# A nanobody against a clostridial DUF6547 protein

The starting design was a 116-residue nanobody, modelled with all three CDR loops against a largely helical face of a DUF6547 family protein from Clostridium. Nothing described here was made or assayed, and every structure and binding effect is a prediction.

Target sequence (possibly one domain of the protein): MEKGLLYYKEFIDKLVDMSKSCTDANNIKNGSYPKVAVYQNMNAILEKLSQEERQVLSDSIQSCYSSAVFDVLSYLEWLSCCRNMQISIDGEILSSSTFEGFSDDFIGRSNDWEWPK

Starting nanobody: EVQLVESGGGLVQAGGSLGLSCSASGLIAGALQVGWYRQAPGKQREFVARINRLDLIFYADTVKGRFTISRDNAKNTVYLQMNSLKPEDTAVYYCSSLVTVTNLYWGQGTLVTVSS

Predicted complex (target, then binder):
Amino acid sequence: MEKGLLYYKEFIDKLVDMSKSCTDANNIKNGSYPKVAVYQNMNAILEKLSQEERQVLSDSIQSCYSSAVFDVLSYLEWLSCCRNMQISIDGEILSSSTFEGFSDDFIGRSNDWEWPK
Amino acid sequence: EVQLVESGGGLVQAGGSLGLSCSASGLIAGALQVGWYRQAPGKQREFVARINRLDLIFYADTVKGRFTISRDNAKNTVYLQMNSLKPEDTAVYYCSSLVTVTNLYWGQGTLVTVSS
């Protein structure tokens, strides 16, 4: 019980961390990708943008990245609740009903919601 | 800013039916998730139904089989059809739209009263 609860919290929190680690958003905000041929056109575009314009574009890309994680979690939650899919870590089943569900817990933790004690 | 507007609330006898709608220009179509919540006097707001942008639908156990959520993206409207209503369904019903991971919008609510 306590181990399954710990694994659930880690599962959600790792996905939140992953969703905030969008390297494309960081590269855009900072004004460059690596200086290699595959990024040449993107770097040329970024060179023409102001810092303010890069921040707006970076925020949009970050939002898209985080939304993709939400969509996947929402689908897994539906499979769990409506098609009896199970996820387990080291034999401990992660119930999508532990708190508010995979997707709502992801949203909450992404926005400074604290786990209940 | 854009507001969600609920309509269709009212007084209905137990066993009856009521249809709610919620609309907002630009914020229902394409949202990550839209849904309905309710709050009875003296209680916390509780989940009723939601539909995500993959058209996957979730219901609270207390309403499953009686309520139906749907969405019309062309009209930017989400609906809640409530059948076989019970007095314990009496609440203010709120619609919500999760537009991004950090942008959640709520309506002002519409009162549903189910009398015995």

Numbering runs sequentially along each chain and follows no antibody scheme. In CDR1, Leu32 and Gln33 lay against target Phe70, with Leu32 also meeting Ser67. In CDR2, Arg50 formed salt bridges with target Glu77 and Asp104, Arg53 paired with Asp71, and Asn52 hydrogen-bonded to Ser74. Binder Leu56 and Phe58 shared target Trp78, the former also covering Tyr75 and the latter Glu77 and Cys81. In CDR3, Leu98 rested on target Phe70 and Ile107, while Val101 sat against Ser66, Phe106 and Ile107 and made a backbone hydrogen bond to Asn111.

Mutations always refer to the binder. Each mutant was built on and compared with the current lead, initially the starting design.

## CDR1 and the surface around target Phe70

The mutant p.Leu32Gln was predicted to bind more weakly. Glutamine kept leucine's packing against target Ser67 and Phe70 and added hydrogen bonds to Ser67 and Asp71. An amide must shed water to enter an interface, and the new bonds may not have repaid that cost.

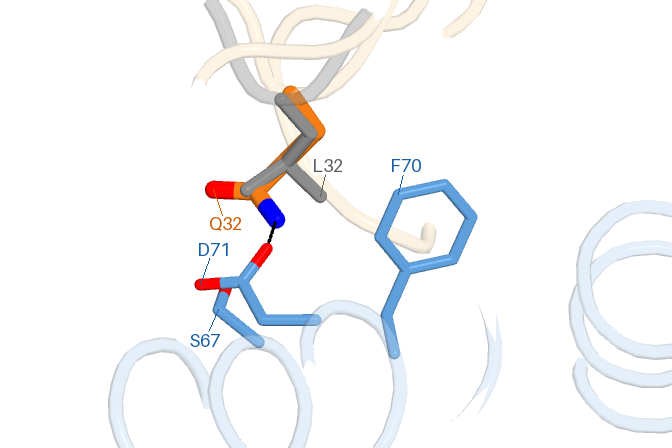
The p.Leu32Gln mutation near target Ser67, Phe70 and Asp71, with the old side chain gray, the new one orange and target residues blue. In every panel, a dashed line is a polar contact in that particular model; only those that persist from model to model count as bonds in the text.

Combining p.Leu32Ser, p.Arg50Asp and p.Val101Ser gave far weaker predicted binding. The complex could not be modelled reliably, so no new contacts could be read. Two hydrophobic side chains had become small and polar, and a negative charge had replaced the positive one that faced target Glu77 and Asp104. Any of these could have contributed.

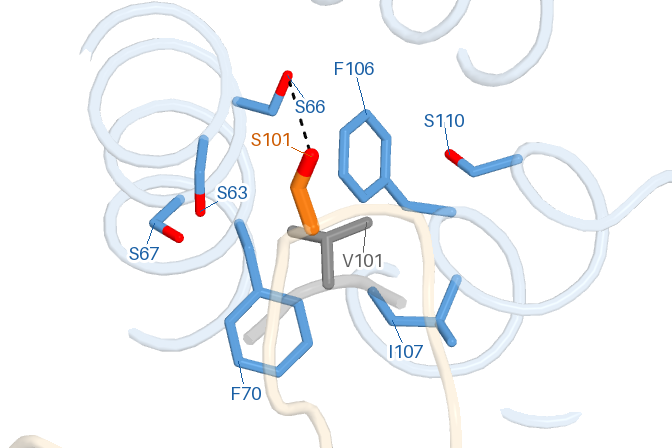
The p.Val101Ser mutation with nearby target residues, including Ser66, Phe106 and Ile107.

With p.Leu32Phe, the nanobody was predicted to bind much more weakly, and its placement became uncertain. Phenylalanine is hydrophobic like leucine, but its rigid, flat ring may have been a poor match for the surface at target Ser67 and Phe70.

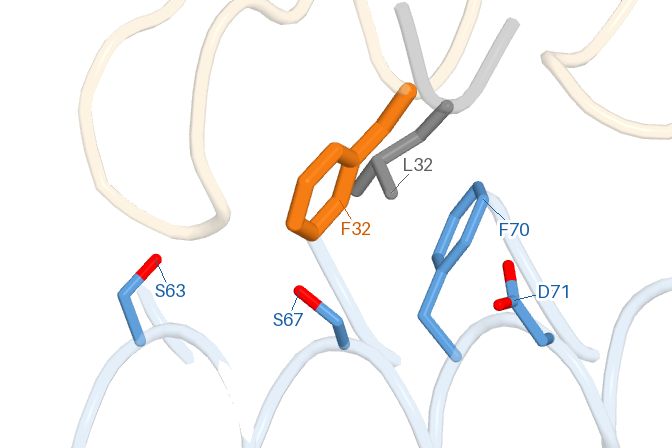
The p.Leu32Phe mutation beside target Ser63, Ser67, Phe70 and Asp71.

## CDR3 near target Asn111, with neighbors in CDR2

A mutant carrying p.Asn52Gln, p.Ile57Tyr and p.Val101Glu was expected to bind more weakly. Gln52 hydrogen-bonded to target Asp71 instead of Ser74, against which both it and binder Leu56 now packed. Tyr57, like isoleucine, only grazed the target. Glu101 gained a hydrogen bond to target Ser63 but left Phe106 and Ile107. That lost hydrophobic contact was a plausible cause, though the mutations were not separated.

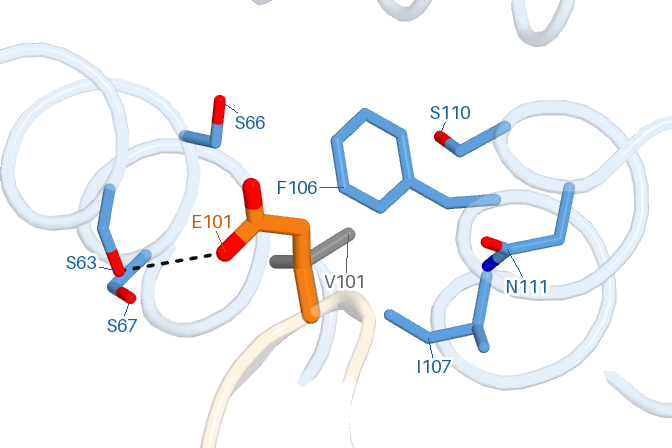
The p.Val101Glu mutation among target residues including Ser63, Ser66, Phe106 and Ile107.

On its own, p.Val101Tyr also weakened predicted binding. The backbone bond to target Asn111 survived, but the ring lay on Ser63 and Ser66, away from Phe106 and Ile107. Tyrosine and glutamate thus gave up the same contacts, suggesting that compact valine fitted a hydrophobic spot that longer side chains could not use.

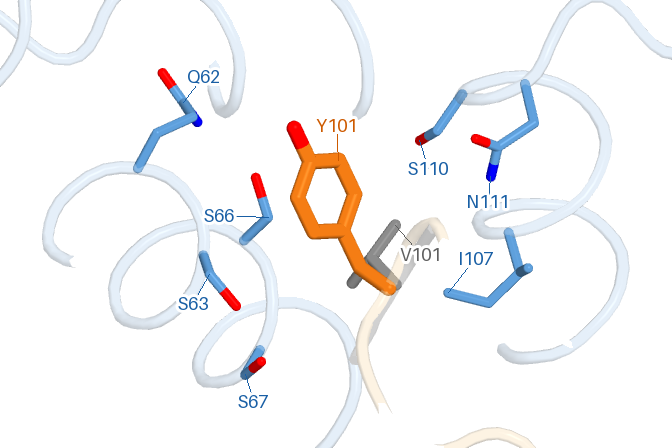
The p.Val101Tyr mutation with target residues including Ser63, Ser66, Ile107 and Asn111.

Predicted binding was essentially unchanged by p.Thr102Asn, which was not kept. Threonine had only brushed target Asn111, whereas asparagine hydrogen-bonded to it. Such a bond may merely replace one made with water.

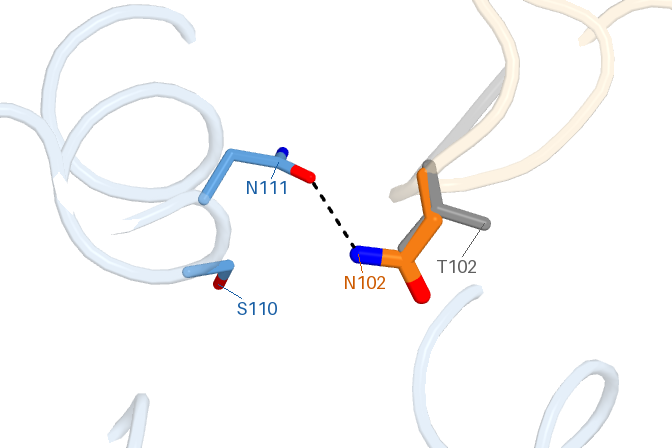
The p.Thr102Asn mutation next to target Ser110 and Asn111.

## CDR2 at the aromatic and acidic patches

The p.Leu56Met mutant was predicted to bind about as tightly as the current lead, which stayed in place. Methionine, flexible and similarly hydrophobic, covered target Tyr75 and Trp78 as leucine had.

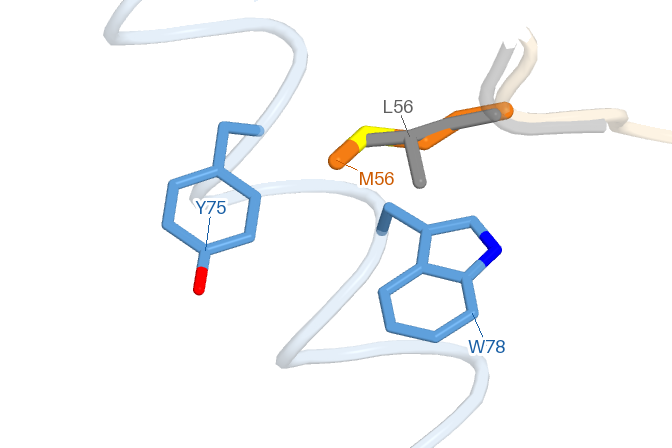
The p.Leu56Met mutation against target Tyr75 and Trp78.

For p.Leu56Val, the prediction was much weaker binding. Valine still met target Trp78 but lost Tyr75. It is one carbon shorter than leucine and branches closer to the backbone, so it probably lacked the reach to span both rings.

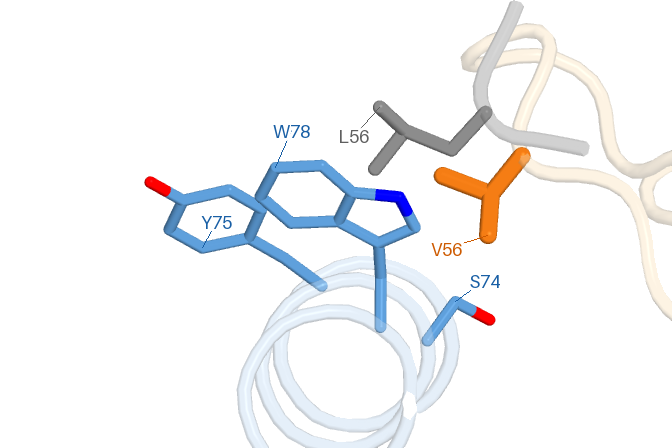
The p.Leu56Val mutation with target Ser74, Tyr75 and Trp78.

The mutation p.Arg50Gly left the nanobody predicted to bind far more weakly, with no dependable placement on the target. Glycine removed the side chain that had paired with target Glu77 and Asp104. This suggested that a positive charge there helped anchor the complex, although glycine's flexibility could also have mattered.

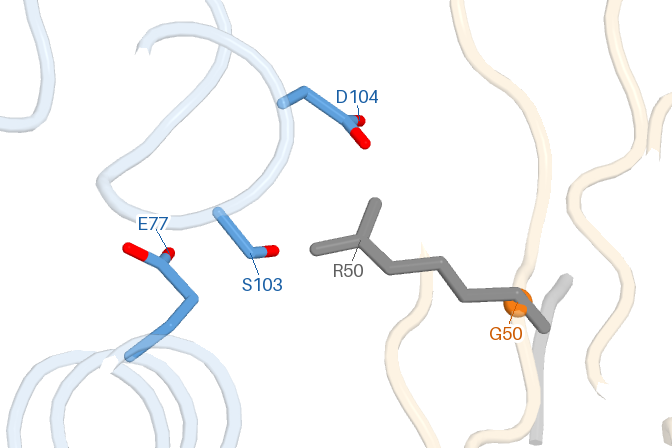
The p.Arg50Gly mutation near target Glu77, Ser103 and Asp104.

With p.Leu56Phe, predicted binding was about the same, and leucine was retained. The new ring packed against target Tyr75 and Trp78, as leucine and methionine had. Reaching both aromatics seemed to matter more than the exact shape of the side chain.

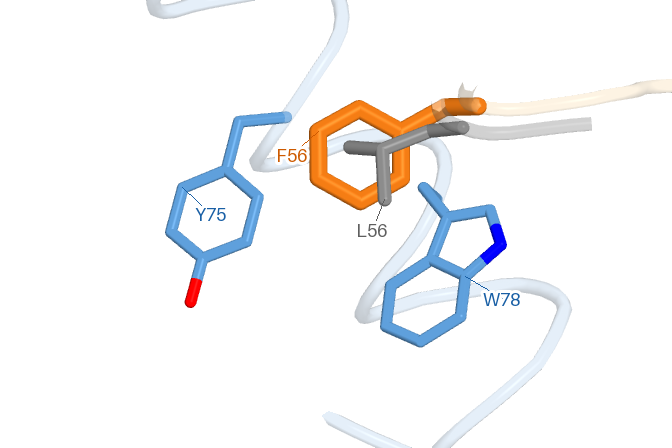
The p.Leu56Phe mutation alongside target Tyr75 and Trp78.

## The CDR1 residues facing target Phe70, with other loop positions

Together, p.Gln33Tyr, p.Asn52Val and p.Thr102Asn made little difference to predicted binding and were not adopted. Tyr33 took over glutamine's contact with target Phe70, Val52 replaced the hydrogen bond to Ser74 with packing, and Asn102 again bonded to Asn111. Binder Arg50 lost its salt bridge to Glu77 but kept the one to Asp104. Gains and losses may have cancelled, or each may have been small.

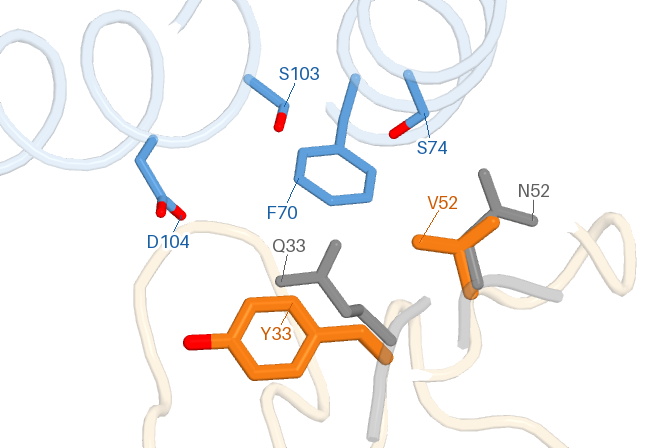
The p.Gln33Tyr and p.Asn52Val mutations with target Phe70, Ser74, Ser103 and Asp104.

The p.Leu32Trp mutant was predicted to bind more weakly. Tryptophan extended beyond target Ser67 and Phe70 to Ser66 and Ile107, and binder Arg53 gained a hydrogen bond to Ser67. However, binder Val101 lost Ser66 and Phe106, as though crowded out by the indole. Size alone could not explain this position, since the smaller phenylalanine had fared worse still.

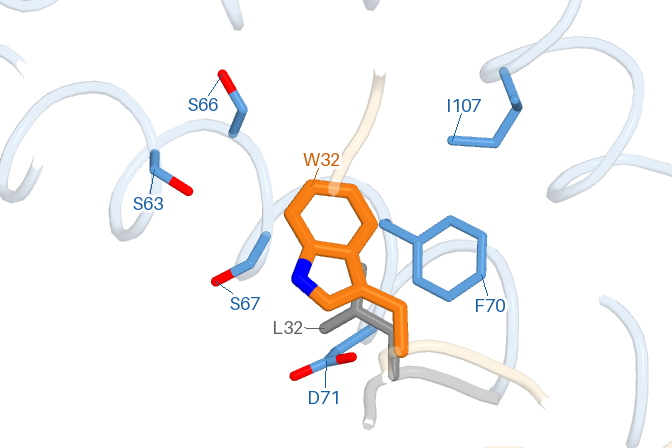
The p.Leu32Trp mutation among target residues including Ser66, Ser67, Phe70 and Ile107.

Introducing p.Ala29Ser, p.Gln33Tyr and p.Leu104Ile together weakened predicted binding. Tyr33 kept the contact with target Phe70, and binder positions 29 and 104 had no lasting contact with the target before or after. The contacts did not explain the decline.

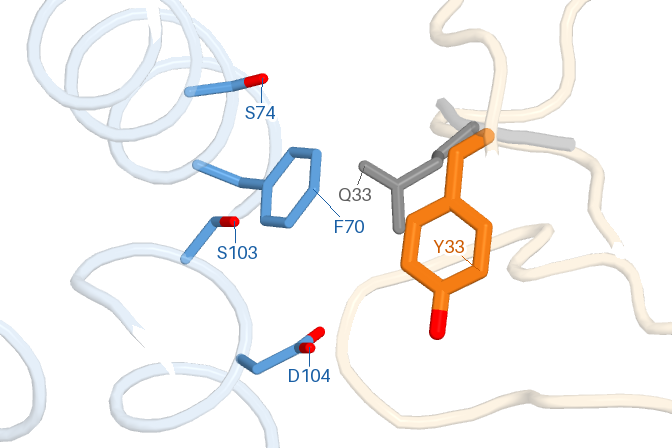
The p.Gln33Tyr mutation near target Phe70, Ser74, Ser103 and Asp104.

## CDR2 along the target's acidic residues

The mutant p.Leu54Phe was predicted to bind more tightly and became the current lead. Leucine had only skimmed target Asp71 and Tyr75, whereas phenylalanine packed against Asp71. The larger ring probably turned a loose edge of the interface into a closer fit.

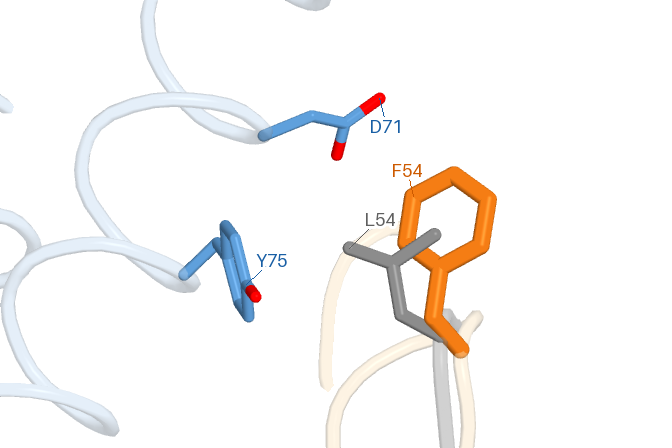
The p.Leu54Phe mutation beside target Asp71 and Tyr75.

Adding p.Arg50Lys tightened predicted binding, and this mutation too was carried forward. Lysine preserved the salt bridges to target Glu77 and Asp104. Meanwhile binder Gln33 gained a hydrogen bond to Asp104, and Ile57 a backbone hydrogen bond to Trp78. The slimmer side chain may have let its neighbors settle while supplying the positive charge that glycine and aspartate lacked.

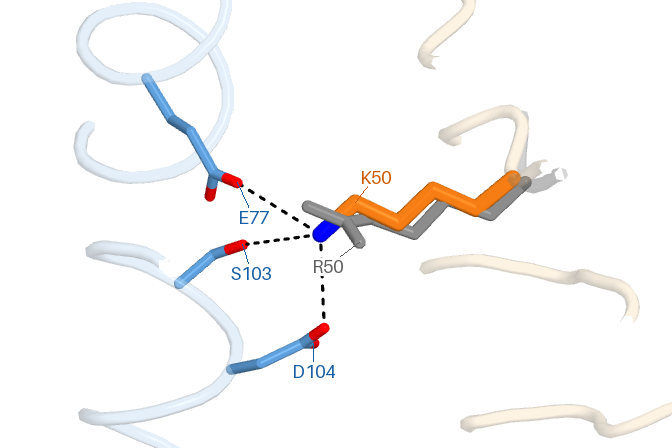
The p.Arg50Lys mutation facing target Glu77, Ser103 and Asp104.

## Contacts across the three loops

Much weaker binding was predicted for the combination of p.Leu32Val, p.Arg53His and p.Thr102Tyr. Val32 kept target Phe70 but lost Ser67. His53 replaced the salt bridge to Asp71 with a hydrogen bond and packing. Tyr102, in place of a threonine that had skimmed Asn111, lay on Ser63 and Ser66 and hydrogen-bonded to the latter. Binder Val101 shifted from Phe106 toward Ser67 and Phe70, and Ile57 lost its bond to Trp78. No single mutation could be blamed.

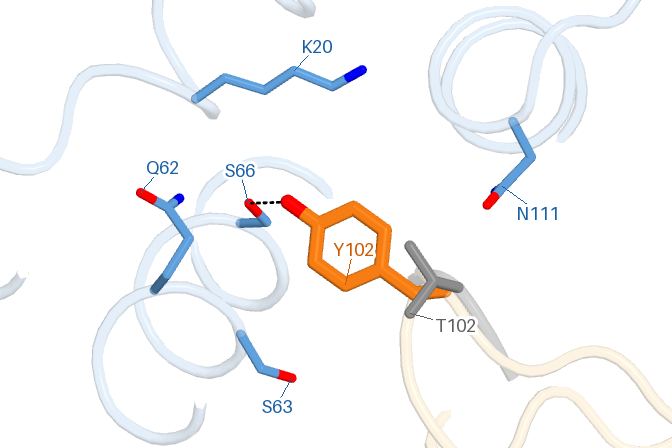
The p.Thr102Tyr mutation with target residues including Ser63, Ser66 and Asn111.

A mutant joining p.Leu56Met, p.Phe58Trp and p.Leu98Ala was predicted to bind more tightly and took over as the current lead. Met56 still spanned target Tyr75 and Trp78. Trp58 kept phenylalanine's packing on Glu77, Trp78 and Cys81 and added a hydrogen bond to Glu77, which an indole NH can donate. Ala98 gave up Phe70 and only grazed Ile107, which binder Val101 also released.

Binder Gln33 traded its bond to target Asp104 for bonds to Ser74 and Ser103, while framework Tyr37 bonded to Asp104. The smaller alanine may have made room for this rearrangement. Methionine alone had been neutral in an earlier lead, which pointed toward the other two mutations without isolating either.

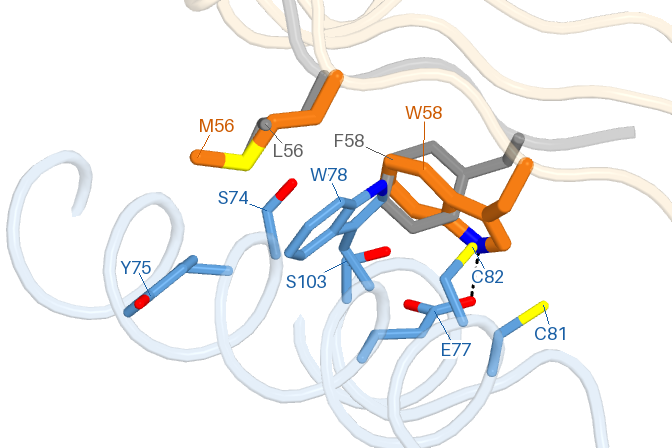
The p.Phe58Trp and p.Leu56Met mutations with target residues including Tyr75, Glu77, Trp78 and Cys81.

In this new background, p.Thr102Asn left predicted binding about where it was, so threonine stayed. A glancing contact with target Asn111 again became a hydrogen bond, again with no apparent benefit.

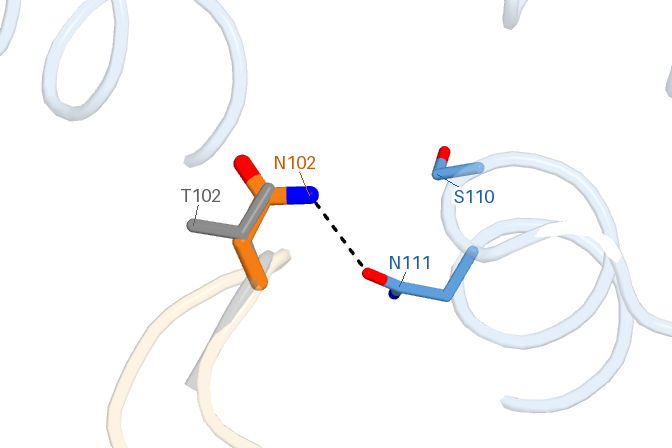
The p.Thr102Asn mutation near target Ser110 and Asn111.

## The whole interface

The best design carried p.Arg50Lys, p.Leu54Phe, p.Leu56Met, p.Phe58Trp and p.Leu98Ala, and was predicted to bind far more tightly than the starting nanobody.

Its sequence was: EVQLVESGGGLVQAGGSLGLSCSASGLIAGALQVGWYRQAPGKQREFVAKINRFDMIWYADTVKGRFTISRDNAKNTVYLQMNSLKPEDTAVYYCSSAVTVTNLYWGQGTLVTVSS

Its interface was modelled with confidence. Beyond the contacts already described, framework Arg45 formed a salt bridge with target Glu100, Lys50 hydrogen-bonded to the backbone of that residue, and binder Leu104 packed against target Ile107.

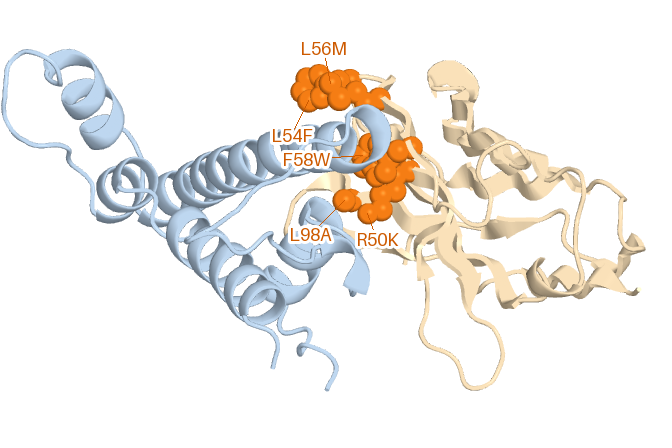
The whole final complex, with the target pale blue, the binder pale orange and side chains that differ from the start as orange spheres.

## What this target wants from a binder

The predictions favored a positive charge at binder position 50, facing target Glu77 and Asp104, with lysine ahead of arginine. Around target Tyr75 and Trp78, they favored a hydrophobic residue at 56 long enough to reach both rings: leucine, methionine or phenylalanine. Beside target Asp71, phenylalanine at 54 was preferred to leucine, and the best design retained the Arg53 salt bridge. Tryptophan at 58 and alanine at 98 were supported only as part of a combination.

At binder position 32, against target Ser67 and Phe70, leucine outperformed every alternative tried alone. Valine at 101 was likewise preferred, and mutants that moved this residue off target Phe106 were all predicted to bind more weakly.

The predictions argued against removing the charge at 50, shortening 56, or placing large aromatic rings at 32 or 101. They also gave no reason to pursue hydrogen bonds for their own sake, since an added amide brought no gain at 102 and was a liability at 32.